Engineer: A tryptophan sits in a target helix at this site, among alanines and charged residues, beside a short strand and loop. The target is a DUF4440 domain-containing protein from Actinomycetes.

Its sequence is: MSTTDRVAAGPAVDDPAVHAEVAAAFARYEAALVAGDQAVLNESFWASPDTVRFGIADHQQGIDELRAWRATQGPLDGRDTHDTRITTFGTDTAVVTTLFRYPGRPVVGRQSQTWVRMSVGWRIVSAHVSEIGSAST

The starting minibinder is: MSKKELSKEEEERELKKLVLVYLYKRILLTKSIGGDPEYLEELKRMYKEQYKKLTPEELEEVKDDFEEVYEKNKRWRERWRRSTGLSR

How do they meet?

Analyst: Every structure here, and every gain, loss or tie, is a computed estimate rather than a measurement. Along the binder's first helix, Leu15 lies against the target's Arg67 and Ala71, Leu18 against Asp64, Val19 against Ala68 and Leu23 against Thr72. Binder Tyr22 touches Ala68 and that tryptophan, Trp69, and hydrogen-bonds to Gln60. Binder Lys25 forms a salt bridge with Glu65, while Arg26 touches Asp58 and hydrogen-bonds to the Ala57 backbone.

Engineer: Taking that as the parent sequence, how does changing binder Arg82 to Lys affect binding?

Analyst: It is predicted to bind much as the parent does. Neither side chain, on the third helix, keeps contact with the target, and the positive charge is conserved. Arg82 stays.

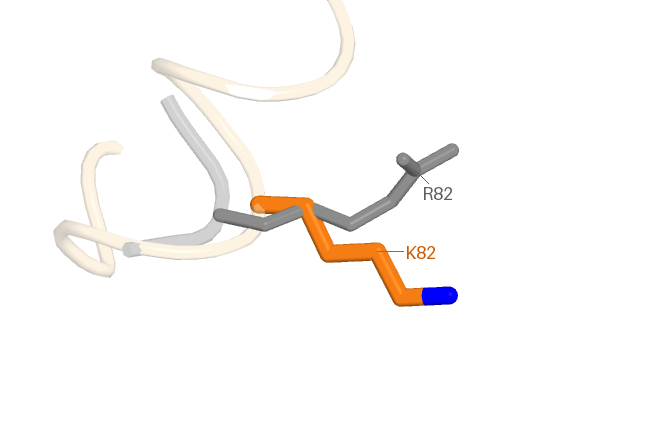
Binder Arg82 to Lys, with the old side chain gray and the new one orange; target residues, blue in these close-ups, are too distant to appear. Only one of the repeated predictions is pictured each time, with dashes for its possible hydrogen bonds; some don't hold up in repeat predictions, and the text doesn't count them.

Engineer: What is the outcome of binder Val19 to Thr, Tyr22 to His and Tyr39 to Trp?

Analyst: A large predicted reduction, with no reliable placement on the target. Thr puts a hydroxyl by the target's nonpolar Ala68, His may fall short of Gln60, and Trp enlarges a second-helix residue that only grazes Ala57 and Asp58. Any of these could be responsible.

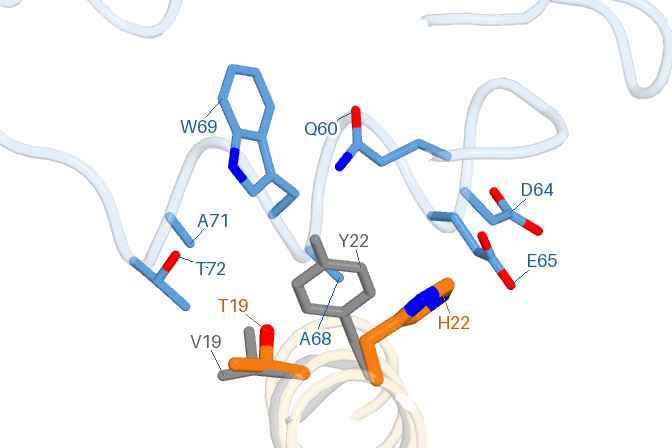
Binder Tyr22 to His and Val19 to Thr, overlaid on the parent's pose near target Gln60, Ala68 and Trp69.

Engineer: Does binder Leu18 to Phe improve recognition?

Analyst: No, predicted recognition worsens sharply. Leucine rests against the target's Asp64, whereas the variant finds no convincing arrangement. A rigid ring may be too bulky between the two helices.

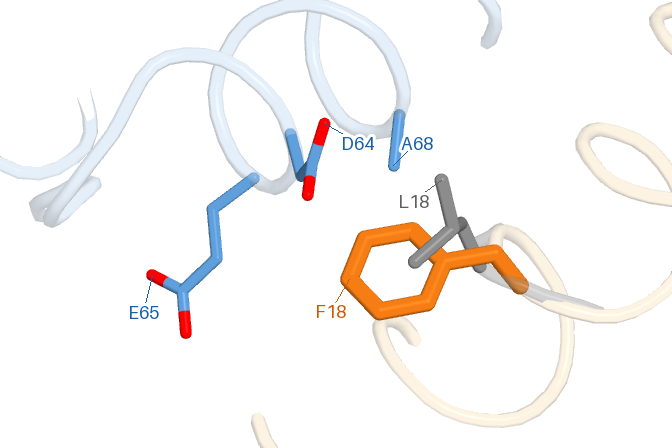
Binder Leu18 to Phe beside target Asp64, Glu65 and Ala68.

Engineer: How does binder Leu23 to Phe compare with the parent?

Analyst: It is expected to bind far more weakly. Leucine meets the target's Thr72, and with Phe the whole docking becomes uncertain. Both are hydrophobic, so shape or size is the likely problem.

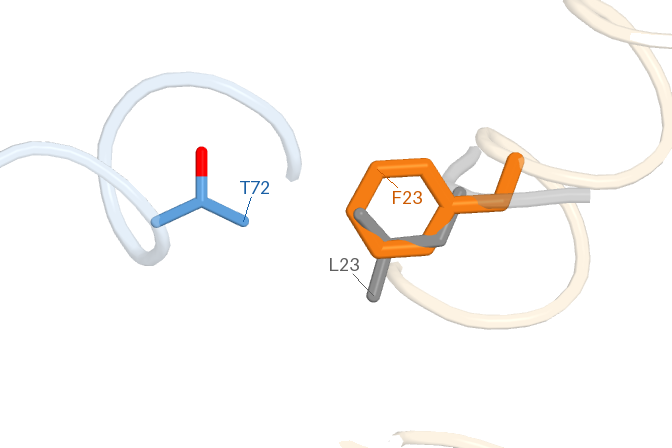
Binder Leu23 to Phe beside target Thr72.

Engineer: What comes of binder Leu18 to Ile, Val19 to Trp and Tyr22 to Arg?

Analyst: A steep fall in predicted binding, without a dependable complex. Ile branches closer to the backbone by the target's Asp64, Trp brings great bulk to Ala68, and Arg removes the ring against Trp69. Their effects cannot be separated.

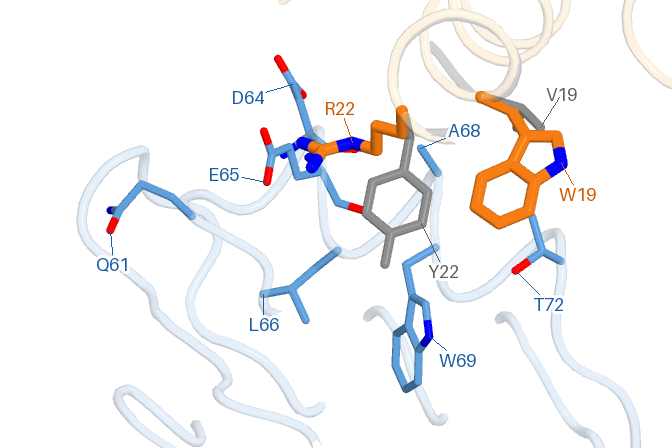
Binder Tyr22 to Arg and Val19 to Trp, overlaid on the parent's pose near target Glu65, Ala68 and Trp69.

Engineer: Is the target better recognized with binder Leu29 to Phe?

Analyst: Yes, predicted recognition improves. Leucine only brushes His59 on the target's strand, while phenylalanine settles against it. The longer, flat side chain probably closes a gap and offers the histidine an aromatic partner. This becomes the parent sequence.

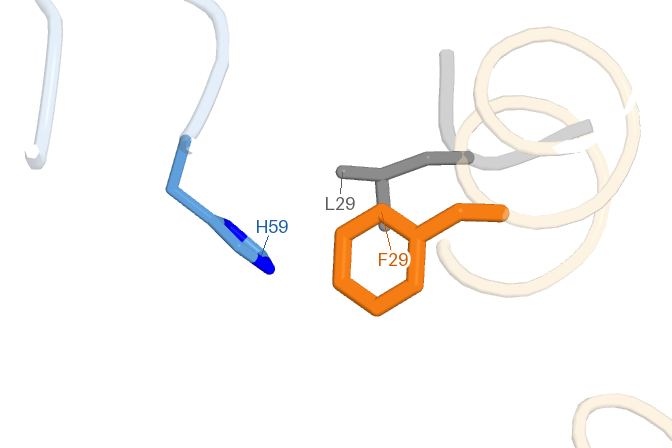
Binder Leu29 to Phe beside target His59.

Engineer: How does binder Lys25 to Glu bind, relative to that parent?

Analyst: Far more weakly, by the prediction. The salt bridge to the target's Glu65 disappears, and the glutamate makes no lasting contact in its place. Two negative charges likely repel where opposite ones paired.

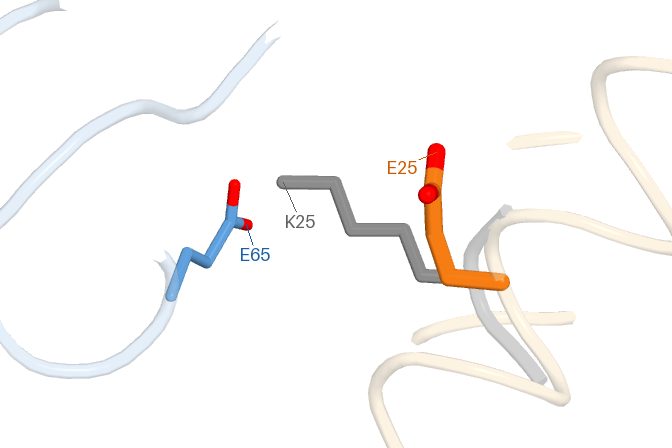
Binder Lys25 to Glu near target Glu65.

Engineer: What is the outcome of binder Lys3 to Arg?

Analyst: No meaningful shift is predicted. This position near the chain's start stays clear of the target with either basic residue. The parent keeps Lys3.

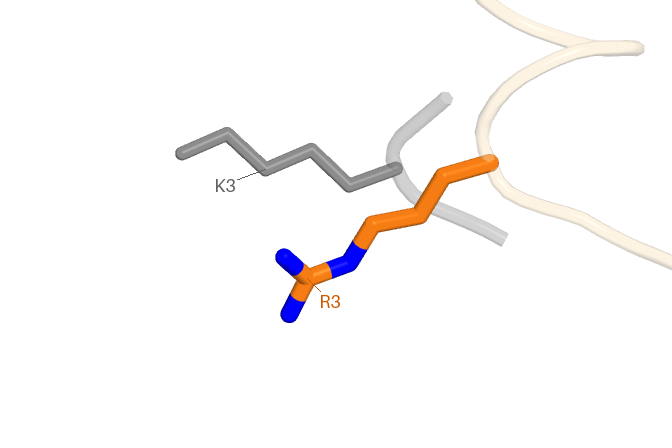
Binder Lys3 to Arg, with no target residue near enough to show.

Engineer: Does binder Tyr22 to Leu improve recognition?

Analyst: No, computed recognition is much worse, and the binder has no trustworthy position. In this parent, tyrosine touches the target's Gln60, Glu65, Ala68 and Trp69, and hydrogen-bonds to Gln60. Leucine lacks both the broad ring and the hydroxyl, so hydrophobicity alone seems insufficient.

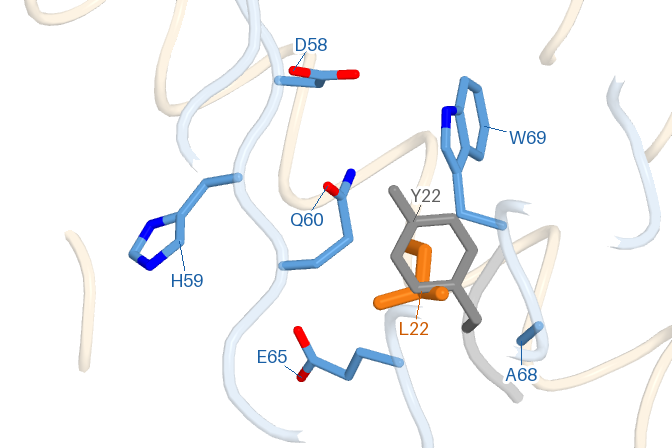
Binder Tyr22 to Leu among target Gln60, Glu65, Ala68 and Trp69.

Engineer: How does a design with binder Arg26 to Met, Trp76 to Phe and Glu78 to Lys compare?

Analyst: It is predicted to bind more tightly. Arg26, which in this parent hydrogen-bonds to the target's His59 backbone, gives way to a methionine lying against Asp58. A flexible, uncharged side chain may fit that loop better. Positions 76 and 78, on the third helix, stay off the target but could affect the binder's fold, so no single change earns the credit. All three enter the parent sequence.

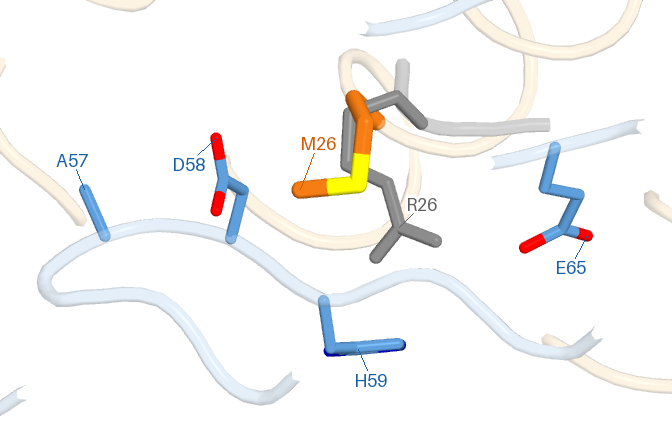
Binder Arg26 to Met near target Ala57, Asp58 and His59.

Engineer: What results from binder Leu15 to Met, Tyr22 to Arg and Phe29 to Gly?

Analyst: A large computed reduction, leaving the docking unresolved. Met alters the contact with the target's Arg67, Arg displaces the ring by Trp69, and Gly leaves no side chain for His59 and tends to loosen helices. Several losses may add up.

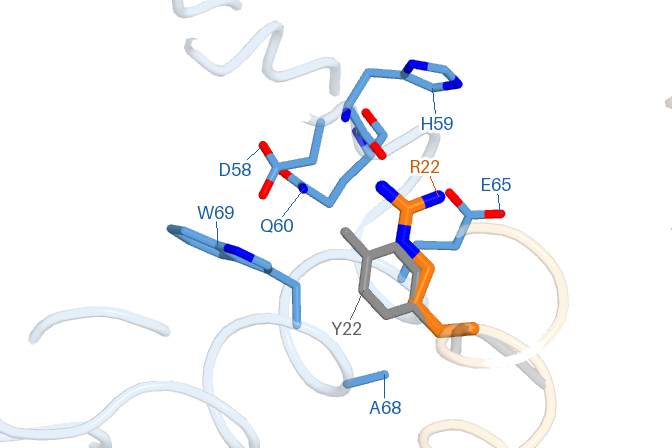
Binder Tyr22 to Arg, overlaid on the parent's pose near target Gln60, Glu65 and Trp69.

Engineer: Does changing the binder's own Asp64 to Gly help recognition?

Analyst: No, predicted recognition is essentially unaffected. This third-helix position has no stable contact with the target before or after, which may be why even glycine is tolerated. The aspartate stays.

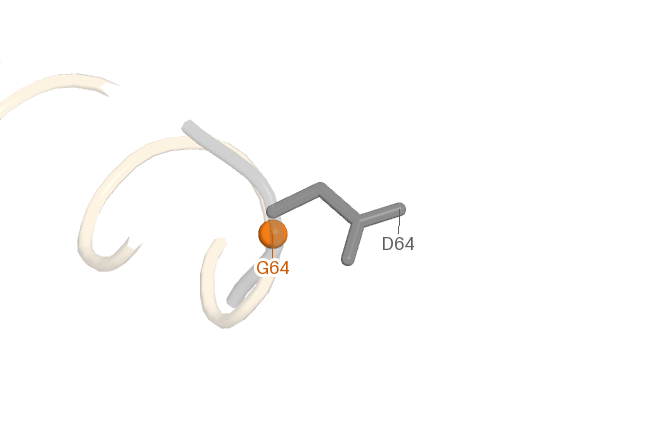
Binder Asp64 to Gly, with no target residue in range.

Engineer: How does the design bind with binder Leu18 to Phe, Leu23 to Ile and Lys25 to Arg?

Analyst: Far more weakly than the parent, in the model, with no credible binding arrangement. The original residues meet the target's Asp64, Thr72 and Glu65, respectively. Phe18 alone was already damaging in an earlier parent and could account for this, so little follows about Ile23 or Arg25.

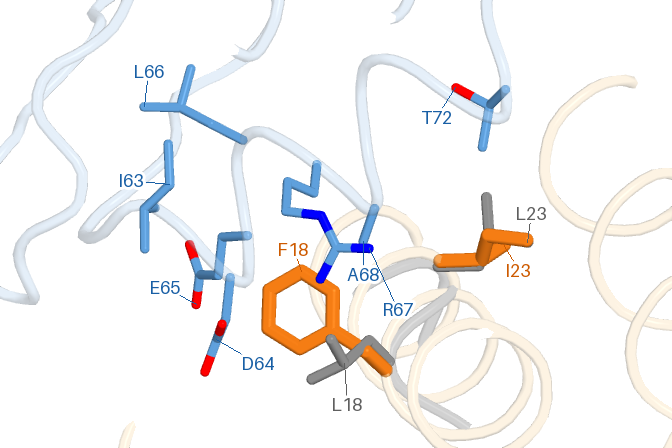
Binder Leu18 to Phe and Leu23 to Ile, overlaid on the parent's pose near target Asp64, Ala68 and Thr72.

Engineer: What is the outcome of binder Lys25 to His?

Analyst: A large predicted reduction. Histidine still hydrogen-bonds to the target's Glu65, but the salt bridge is gone. It is shorter and mostly neutral, which suggests that lysine's charge and reach both count, as the Glu result also allows.

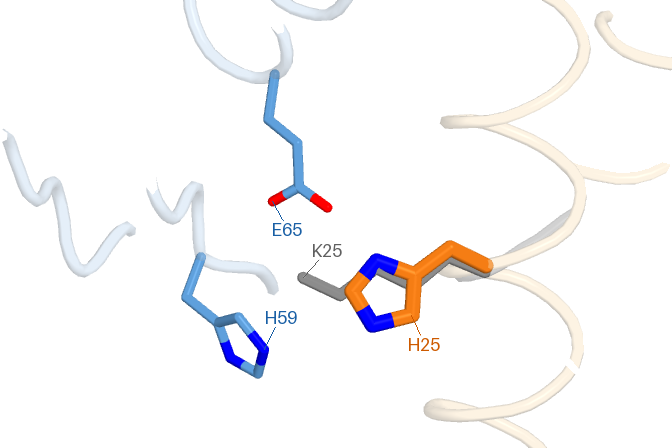
Binder Lys25 to His near target His59 and Glu65.

Engineer: Do binder Leu15 to Gln, Lys25 to Arg and Tyr39 to Leu improve recognition?

Analyst: No, expected recognition deteriorates badly, and no well-defined complex emerges. Gln makes the contact with the target's Arg67 more polar, and Leu shortens a side chain now resting on Ala57. Arg keeps the charge facing Glu65 but changes its geometry. The cause remains open.

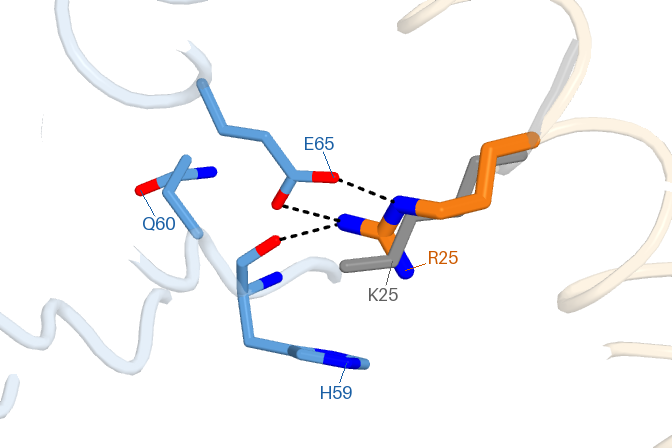
Binder Lys25 to Arg near target His59, Gln60 and Glu65.

Engineer: How do binder Leu15 to Gln, Tyr22 to Phe and Lys25 to Phe compare with the parent?

Analyst: That design is predicted to bind far more weakly, and its placement is uncertain. It gives up the leucine against the target's Arg67, the hydroxyl for Gln60 and the charge for Glu65. With all three gone, the hydroxyl's own worth is unknown.

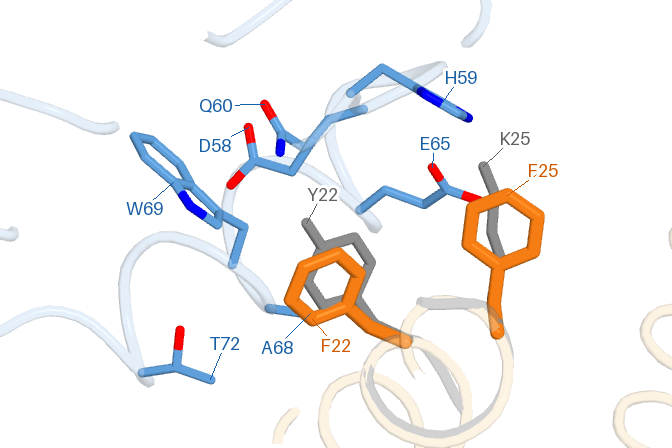
Binder Tyr22 to Phe and Lys25 to Phe, overlaid on the parent's pose near target Gln60, Glu65 and Trp69.

Engineer: Which design is best overall?

Analyst: The one carrying binder Leu29 to Phe, Arg26 to Met, Trp76 to Phe and Glu78 to Lys. Its interface is confidently modelled, and its predicted binding is far better than the start's.

Its sequence is: MSKKELSKEEEERELKKLVLVYLYKMILFTKSIGGDPEYLEELKRMYKEQYKKLTPEELEEVKDDFEEVYEKNKRFRKRWRRSTGLSR

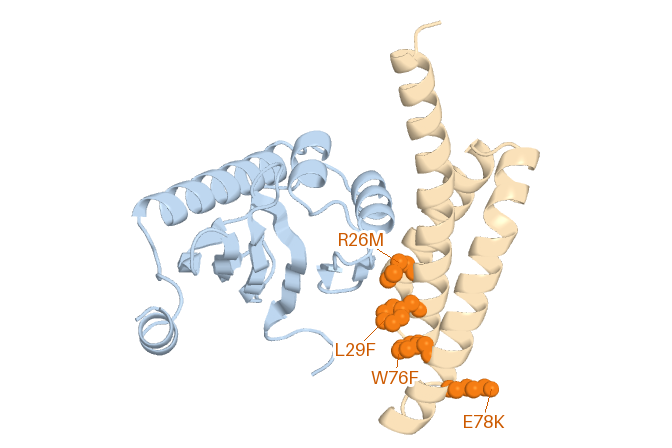
The final complex, with the target pale blue, the binder pale orange and side chains that differ from the start as orange spheres.

Engineer: What does this target want from a binder?

Analyst: The predictions favor one helix carrying Tyr22 against the target's Trp69 and Gln60, Lys25 paired with Glu65, and an aromatic Phe29 against His59. They favor leucines at binder positions 18 and 23, facing the target's Asp64 and Thr72. Binder Leu15, Val19, Met26 and second-helix Tyr39 add largely nonpolar contacts with Arg67, Ala68, Asp58 and Ala57, though none was changed alone.

The predictions argue against Phe at binder positions 18 or 23, leucine at 22, and an acidic or mostly neutral residue such as Glu or His at 25. Single changes away from the interface make little computed difference.